User: The target is a Burkholderiales peroxiredoxin, with this sequence: MVTATRLGKPYCVEIGNGRSVVRSDTHKDGQGGDAGMRPHELLESALAACVCMSIDLAARRAGVTLPACTADVAVDRLDHETGFDIALRFAAPLSHAQQTLVRDAVQASPVARTLGKPIRVRPATIVSG

The starting binder is an antibody Fv: VH: QVQLQESGPGLVKPSETLSLTCTVSGFPVSDADWHWVRQAPGKGLEWLGVITKDGITLYNTPFTSRLTISVDTSKNQFSLKLSSVTAADTAVYYCARRRSTFFSHWGQGTLVTVSS VL: EIVLTQSPDFQSVTPKEKVTITCRASQSVFRKVHWYQQKPDQSPKLLIKHVLFPLSGIPSRFSGSGSGTDFTLTINSLEAEDAATYYCQQVYSSLLTFGQGTKLEIK

Computed backbone of the complex, before any changes:
């Protein structure tokens, strides 16, 4: 559960969950700025973060040491679906066993699984006050 | 399944207006951002401008005073007009559809020669 | 305006050799660079999006690397059908720009 609140000027919003805060912004119609990531970049970020965390968790549970990992994620909006491209880079080469562990961890990533289901954006509820 | 096809005169006289149309098949012209790109003979690709699905236009800096991009939803087409042309405007002109941030679909291109 | 400078402008290459094409941006564009291939008398074709992601169906010999200002397209074992002109494109700015192109020909 997150709350986004406008910060006065278009289109910057502050997004919080009661503990942490991030900002999002964009440029549109000659207004806006770069005070934070764009909304689709936040979507890419959620997957990138989850993939990194899932790899770390899988390695810890298996007692496997992995080199440092970097994840690059790009959204690909097609006509009838949206794809997410994921590239993983490690500070050192992986063994075959390490590669298998990493692939399985990415496939099991909770955000990846959420994005892999049919997604329904239900109508918004408008409330006063 | 999405197809783009440029059409228009292949020869335009200097100082006149170059006018091209891109006919879109298999996709509503109202639902995407549409671009024009050109390529002078033996030269590289040059981005000219875009019209967004919201009707907003953005033109490359050298063309801001001469370029008009418009949409005709009834014909499922978008168009280019470039005024006051010179020999430097001789090029193959491509229409293109942007998907995400890249050009996923291109027309075949049409050569326009500016010659007196 | 963000200028993309490719190197080399032209290269004559032998099949099976490794080919490297570079693209340098006049300012940081992060990883917001695409690579296109254009064969003679054809429209450009997208090869690699966002530096790292080849399109489905692109042969595995094509790869990309780089971030910031310096980007590389690599063809690891050149095939005869790879003779074409290659363009980088930045999409960091809403004012899109292409590199000037790199033409590869077979010896």
């Amino acid at each position: 559960m997150v709350t986004a609140t406008r910060l006065g000027k278009p289109y910057c919003v502050e997004i919080g969950n009661g503990r942490s805060v991030v900002r999002s912004d964009t440029h549109k119609d000659g207004q806006g700025g770069d005070a934070g990531m764009r909304p689709h970049e936040l979507l890419e970020s959620a997957l990138a973060a989850c993939v990194c965390m899932s790899i770390d968790l899988a390695a810890r549970r298996a007692g496997v040491t992995l080199p440092a990992c970097t994840a690059d994620v790009a959204v690909d909006r097609l006509d009838h679906e949206t794809g997410f491209d994921i590239a993983l880079r490690f500070a050192a080469p992986l063994s075959h066993a390490q590669q298998t562990l990493v692939r399985d961890a990415v496939q099991a990533s909770p955000v990846a699984r959420t994005l892999g289901k049919p997604i329904r954006v239900r109508p918004a509820t408008i409330v006063s006050g | 399944q999405v197809q783009l096809q440029e059409s228009g005169p292949g020869l335009v006289k200097p100082s006149e207006t170059l006018s091209l149309t891109c006919t879109v098949s298999g996709f509503p012209v109202s639902d995407a951002d549409w671009h024009w790109v050109r390529q002078a003979p033996g030269k590289g690709l040059e981005w000219l401008g875009v019209i967004t699905k919201d009707g907003i236009t953005l033109y490359n800096t050298p063309f801001t005073s001469r370029l008009t991009i418009s949409v005709d939803t009834s014909k499922n087409q978008f168009s280019l007009k470039l005024s006051s042309v010179t020999a430097a405007d001789t090029a193959v002109y491509y229409c293109a559809r942007r998907r995400s941030t890249f050009f996923s679909h291109w027309g075949q291109g049409t050569l326009v020669t500016v010659s007196s | 305006e963000i200028v993309l400078t490719q190197s080399p402008d032209f290269q004559s290459v032998t099949p099976k050799e490794k080919v490297t094409i570079t693209c340098r941006a006049s300012q940081s564009v992060f990883r917001k660079v695409h690579w296109y291939q254009q064969k003679p008398d054809q429209s450009p074709k997208l090869l690699i999006k966002h530096v790292l992601f080849p399109l489905s169906g692109i042969p595995s010999r094509f790869s990309g690397s780089g971030s910031g200002t310096d980007f590389t397209l690599t063809i690891n074992s050149l095939e005869a059908e790879d003779a074409a002109t290659y363009y980088c494109q930045q999409v960091y700015s809403s004012l899109l720009t292409f590199g000037q192109g790199t033409k590869l020909e077979i010896k």

What does the site look like?

Expert: It is an acidic surface, mostly strands and loops. I label the binder's heavy and light chain residues HC and LC, numbering sequentially along each chain.

HC Phe27 and HC Arg97 meet the target's loop residue Asp79, while HC Arg99 rests against neighbouring Leu78. Salt bridges join LC Arg31 to target Asp72, LC Lys32 to target Glu41, and LC Lys49 to target Asp76 and Asp85. LC His50, Leu52 and Phe53 lie against the target's strands.

Every structure and outcome here is computed, with no experimental confirmation. Each candidate is built on and compared with the best design so far, the reference.

User: Should histidine in place of HC Arg97 be avoided?

Expert: Yes, predicted binding drops. The arginine, in CDR-H3, forms a salt bridge with target Asp79. Histidine is shorter and mostly uncharged, so it probably cannot maintain that pairing, although the candidate's placement is too uncertain to tell.

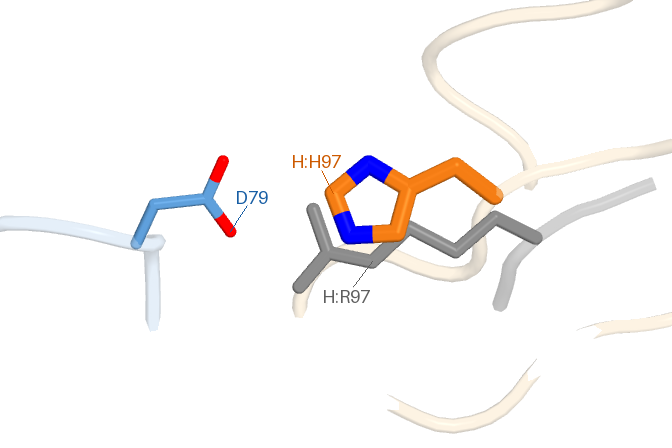
Histidine in place of HC Arg97 near target Asp79, with the old side chain gray, the new one orange and the target residue blue. These views use one predicted model apiece and draw its polar contacts as dashes; the text counts only contacts that most of the models share.

User: Hypothetically, would histidine in place of HC Phe27, with tyrosine in place of LC Phe53, make binding worse or better?

Expert: Far worse, by prediction. HC Phe27 leans on target Asp79, and LC Phe53 covers the target's strand residues Ala74, Asp85, Ile86 and Ala87. Both edits add polarity where a nonpolar ring sits, which may be costly, but no reliable complex emerges and neither edit can be blamed alone.

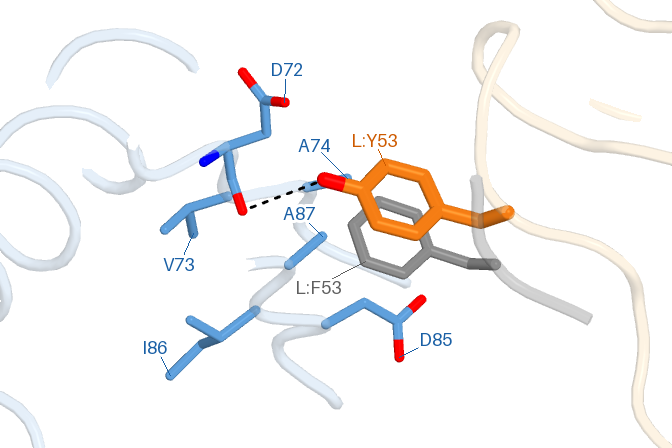
Tyrosine in place of LC Phe53, with target Ala74, Asp85, Ile86 and Ala87.

User: What's tyrosine in place of HC Phe102 likely to do to binding?

Expert: Likely enhance it, according to the prediction. This CDR-H3 phenylalanine only grazes target Asp76, whereas tyrosine rests against it and forms a hydrogen bond. The added hydroxyl is a natural donor for a carboxylate, which plausibly explains the gain. This candidate becomes the reference.

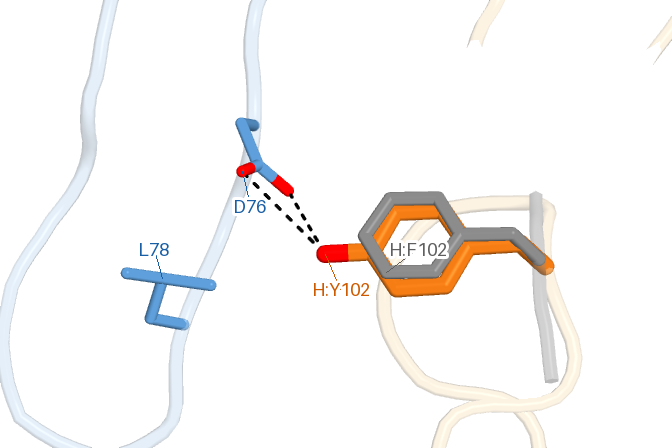
Tyrosine in place of HC Phe102, beside target Asp76 and Leu78.

User: Should lysine in place of LC Leu52, with histidine in place of LC Phe53, be avoided?

Expert: Yes, modelled binding falls sharply. In the reference, both CDR-L2 residues touch target Asp72, and the phenylalanine also spans the patch around target Ala74. The candidate has no dependable placement. Lysine near an aspartate sounds attractive, but the pair may give up too much nonpolar packing.

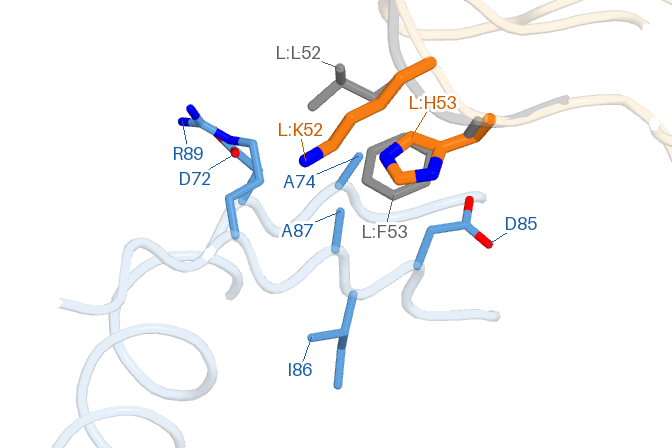
Lysine and histidine in place of LC Leu52 and Phe53, overlaid on the reference pose near target Asp72, Ala74 and Ala87.

User: Would tyrosine in place of HC Arg99, plus lysine in place of HC Ser100, make this binder worse or better?

Expert: Much worse, as computed. HC Arg99 lies against target Leu78, and the small HC Ser100 just brushes target Val75, Asp76 and Arg77. A rigid ring and a long lysine might crowd this stretch, but the new contacts are too uncertain to confirm that.

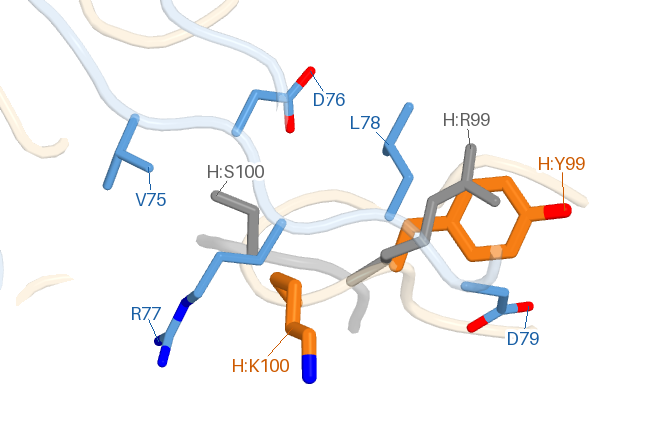
Tyrosine and lysine in place of HC Arg99 and Ser100, along target Val75 to Asp79.

User: What are phenylalanine in place of HC Arg99 and lysine in place of LC Leu52 likely to do?

Expert: They are expected to diminish binding greatly. The original residues contact target Leu78 and Asp72, respectively, and their replacements cannot be placed reliably. An aromatic at HC 99 and lysine at LC 52 each recur in large losses, though always with another edit, so their separate costs are unknown.

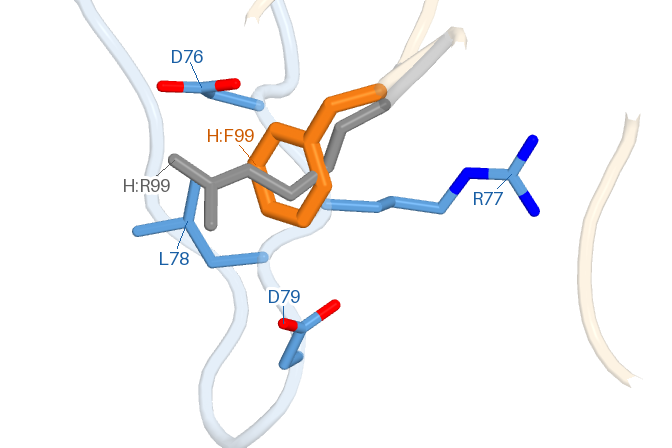
Phenylalanine in place of HC Arg99, overlaid on the reference pose beside target Leu78 and Asp79.

User: Should I avoid lysine in place of HC Arg99 together with alanine in place of LC His50?

Expert: Yes, binding is predicted to weaken. The lysine keeps the contact with target Leu78 and adds a salt bridge to target Asp79, while HC Ser100 gains hydrogen bonds to target Asp76 and the Arg77 backbone. However, alanine loses the histidine's contact with target Ala74, and LC Phe53 slips off target Asp72. The lost packing may outweigh the polar gains.

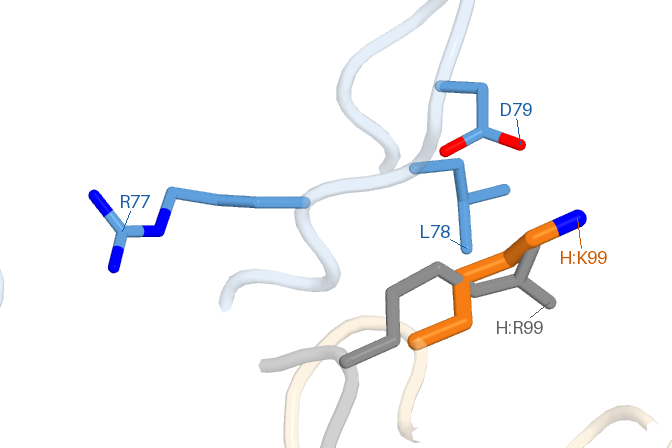
Lysine in place of HC Arg99, near target Arg77, Leu78 and Asp79.

User: Hypothetically, would glutamate in place of HC Arg99, with tyrosine in place of LC Lys32, be worse or better?

Expert: Neither; predicted binding is about the same, so the reference stays. Glutamate touches target Leu78 and hydrogen-bonds to the backbone of target Asp79, but brings like charges together. Tyrosine trades the salt bridge with target Glu41, on a helix, for a glancing touch. HC Ser100 again gains its hydrogen bonds, while LC Arg31 and Phe53 lose packing against target Asp72. Gains and losses may cancel.

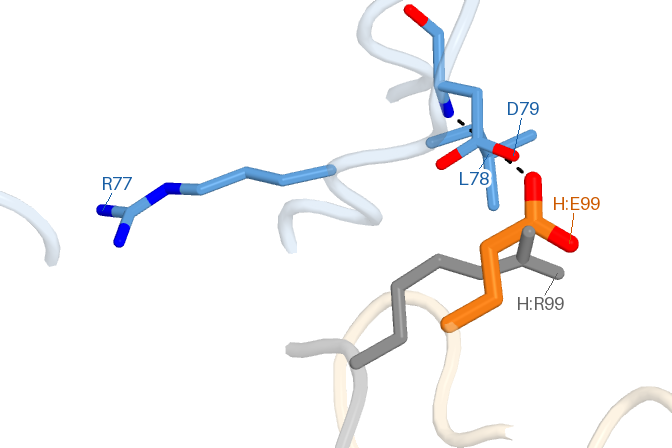
Glutamate in place of HC Arg99, near target Arg77, Leu78 and Asp79.

User: What's methionine in place of LC Phe53 likely to do?

Expert: Likely nothing much, by prediction, and it is not carried forward. Methionine covers most of the same surface, adding target Val73 and losing Ile86, while LC Leu52 shifts from target Asp72 to Ala87. This suggests that the patch accepts nonpolar bulk without requiring a ring.

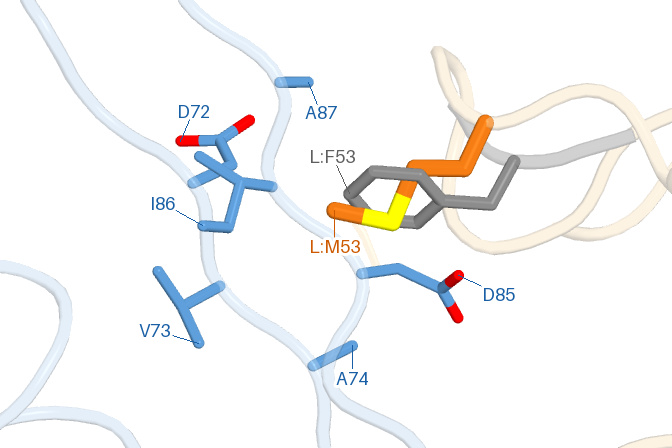
Methionine in place of LC Phe53, with target Asp72 to Ala74 and Asp85 to Ala87.

User: Should leucine in place of HC Arg99 be avoided?

Expert: No, it boosts predicted binding. Like arginine, leucine sits against target Leu78, but it offers that hydrophobic neighbour a compact, uncharged partner, probably a better match. HC Ser100 also gains a hydrogen bond to target Asp76, though LC Phe53 leaves target Asp72. The new reference carries HC Leu99 and Tyr102.

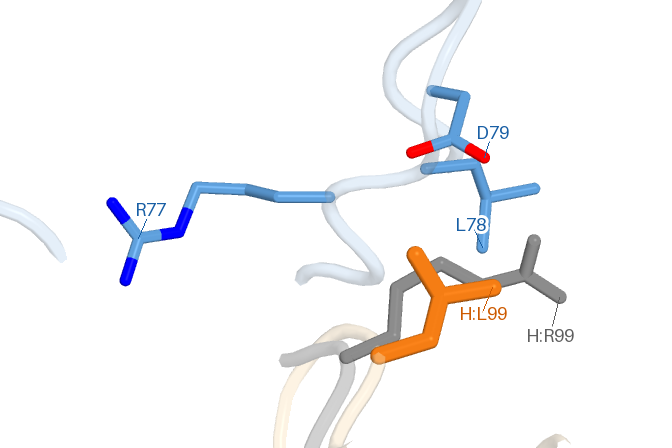
Leucine in place of HC Arg99, near target Arg77, Leu78 and Asp79.

User: Would phenylalanine in place of HC Tyr102, with tyrosine in place of LC Phe53, make binding worse or better?

Expert: Far worse in the prediction, with no trustworthy arrangement of the complex. The HC edit removes the hydroxyl that bonds to target Asp76, undoing an earlier gain. The LC edit adds one to the ring covering target Ala74 and Ala87, where it may fit poorly. Both could contribute.

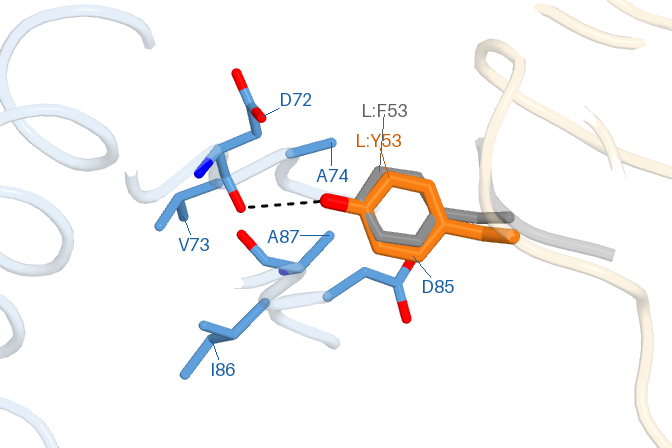
Tyrosine in place of LC Phe53, shown with target Ala74, Asp85 and Ala87.

User: What are lysine in place of LC Arg31 and phenylalanine in place of LC His50 likely to do?

Expert: They are predicted to enhance binding, and both join the reference. Lysine, in CDR-L1, preserves arginine's packing and salt bridge with target Asp72, and remains near the like-charged target Arg89. Phenylalanine touches target Ala74 as histidine does, and LC Phe53 regains target Asp72. A less polar ring may suit alanine's methyl group, but the contacts change little and neither edit can take sole credit.

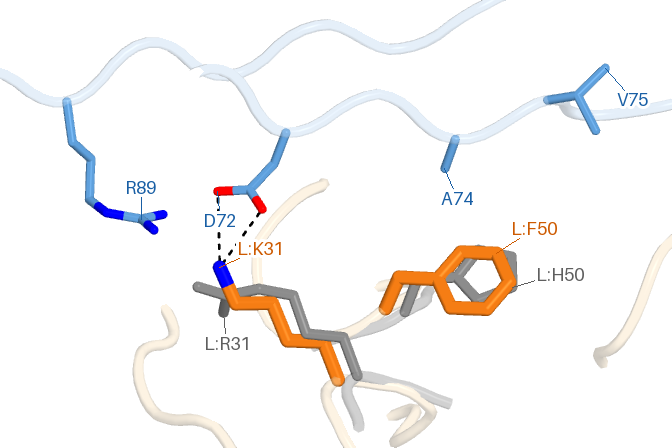
Lysine and phenylalanine in place of LC Arg31 and His50, with target Asp72, Ala74 and Arg89.

User: Should serine in place of LC Lys49, with isoleucine in place of LC Leu52, be avoided?

Expert: Yes, computed binding drops steeply. LC Lys49, a framework residue, bridges target Asp76 and Asp85, and serine has neither its reach nor its charge. That seems the likelier cause, but isoleucine could also disturb the packing against target Asp72, and the candidate's geometry is unresolved.

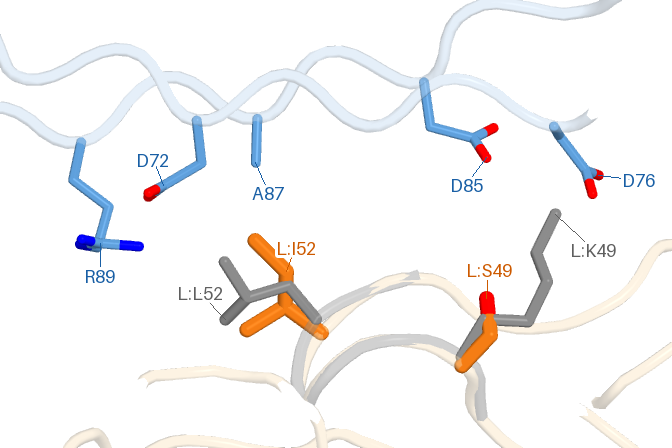
Serine and isoleucine in place of LC Lys49 and Leu52, overlaid on the reference pose near target Asp72, Asp76 and Asp85.

User: Hypothetically, would histidine in place of LC Lys31 make this binder worse or better?

Expert: Much worse, as modelled. Histidine only skims target Asp72, losing lysine's salt bridge and packing. LC Lys32 also loses its bridge to target Glu41, and LC Phe53 its contact with target Asp72. New contacts from HC Ser100 to the target's Arg77 backbone and from LC Lys49 to target Asp76 apparently cannot compensate. A long, positive side chain seems important here.

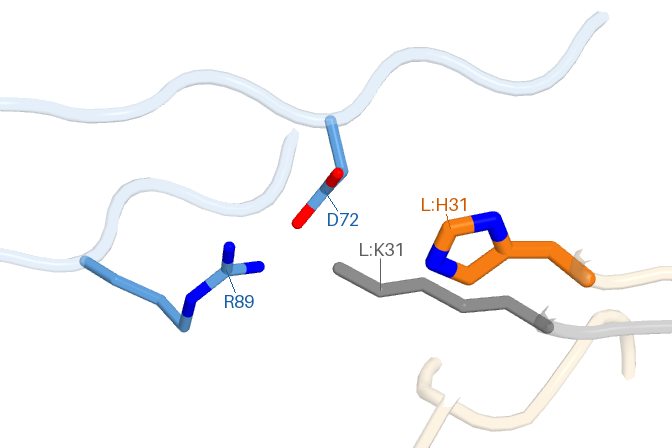
Histidine in place of LC Lys31, near target Asp72 and Arg89.

User: What are glutamate in place of HC Ser100 and asparagine in place of LC Phe53 likely to do?

Expert: Likely diminish binding severely, the prediction says. HC Ser100 hydrogen-bonds to target Asp76, which could repel a glutamate. Asparagine is probably too small and polar to replace the ring across the target's strands. Without a credible placement, both explanations remain inferences.

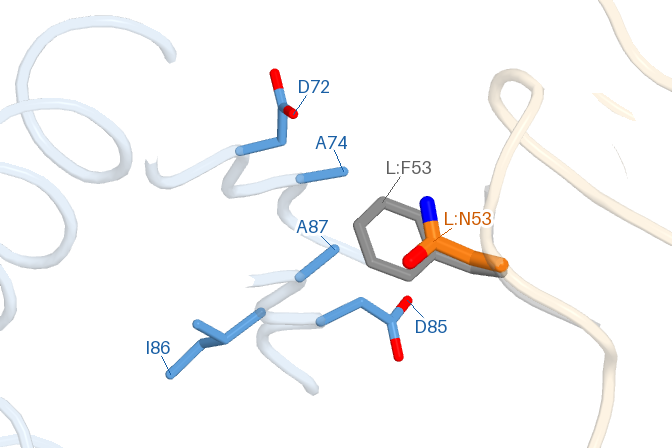
Asparagine in place of LC Phe53, overlaid on the reference pose by target Ala74, Ile86 and Ala87.

User: Should lysine in place of HC Tyr102 be avoided?

Expert: Not necessarily; it's predicted to be neutral, and the reference keeps tyrosine. Lysine exchanges the hydrogen bond and packing at target Asp76 for a salt bridge, while HC Ser100 gains packing against target Arg77 and a hydrogen bond to its backbone. Either kind of polar partner appears to satisfy that aspartate.

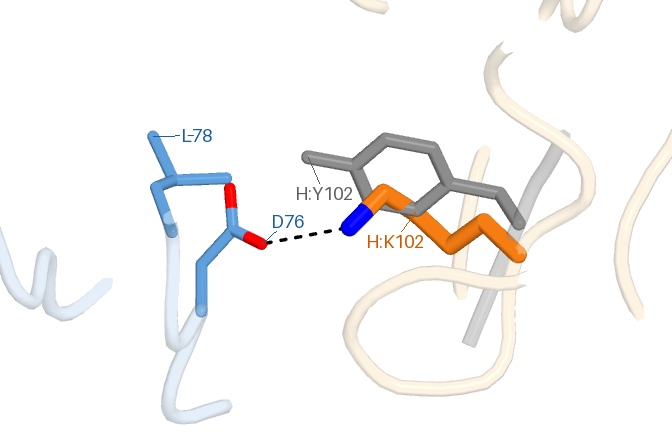
Lysine in place of HC Tyr102, beside target Asp76 and Leu78.

User: Which design comes out best overall?

Expert: The current reference: VH: QVQLQESGPGLVKPSETLSLTCTVSGFPVSDADWHWVRQAPGKGLEWLGVITKDGITLYNTPFTSRLTISVDTSKNQFSLKLSSVTAADTAVYYCARRLSTYFSHWGQGTLVTVSS VL: EIVLTQSPDFQSVTPKEKVTITCRASQSVFKKVHWYQQKPDQSPKLLIKFVLFPLSGIPSRFSGSGSGTDFTLTINSLEAEDAATYYCQQVYSSLLTFGQGTKLEIK

It has leucine in place of HC Arg99, tyrosine in place of HC Phe102, lysine in place of LC Arg31 and phenylalanine in place of LC His50. Its predicted binding is far better than the starting design's, and its interface is modelled with confidence.

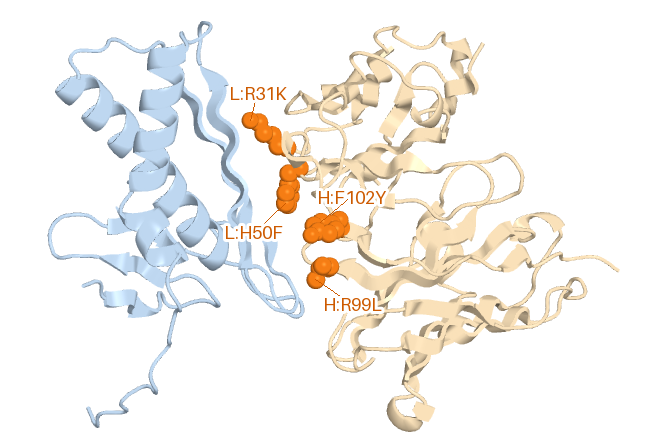
The whole final complex, with the target pale blue, the binder pale orange and side chains that differ from the start as orange spheres.

User: So what does this target want from a binder?

Expert: The predictions favor positive charges and hydrogen-bond donors facing its acidic residues. That means arginine at HC 97 for target Asp79, lysine or arginine at LC 31 for target Asp72, and lysine at LC 49 for target Asp76 and Asp85. Serine at HC 100 and tyrosine or lysine at HC 102 also serve target Asp76. LC Lys32 pairs with target Glu41, though one neutral candidate does without it.

Between those charges, they favor nonpolar packing: leucine at HC 99 against target Leu78, phenylalanine at HC 27 against target Asp79, and, over the strands, phenylalanine at LC 50, leucine at LC 52 and phenylalanine or methionine at LC 53.

They disfavor histidine at HC 97 or LC 31. On the less certain evidence of paired edits, they also argue against polar replacements at HC 27, LC 52 or LC 53, aromatics at HC 99, long charged residues at HC 100, and small side chains at LC 49 or LC 50.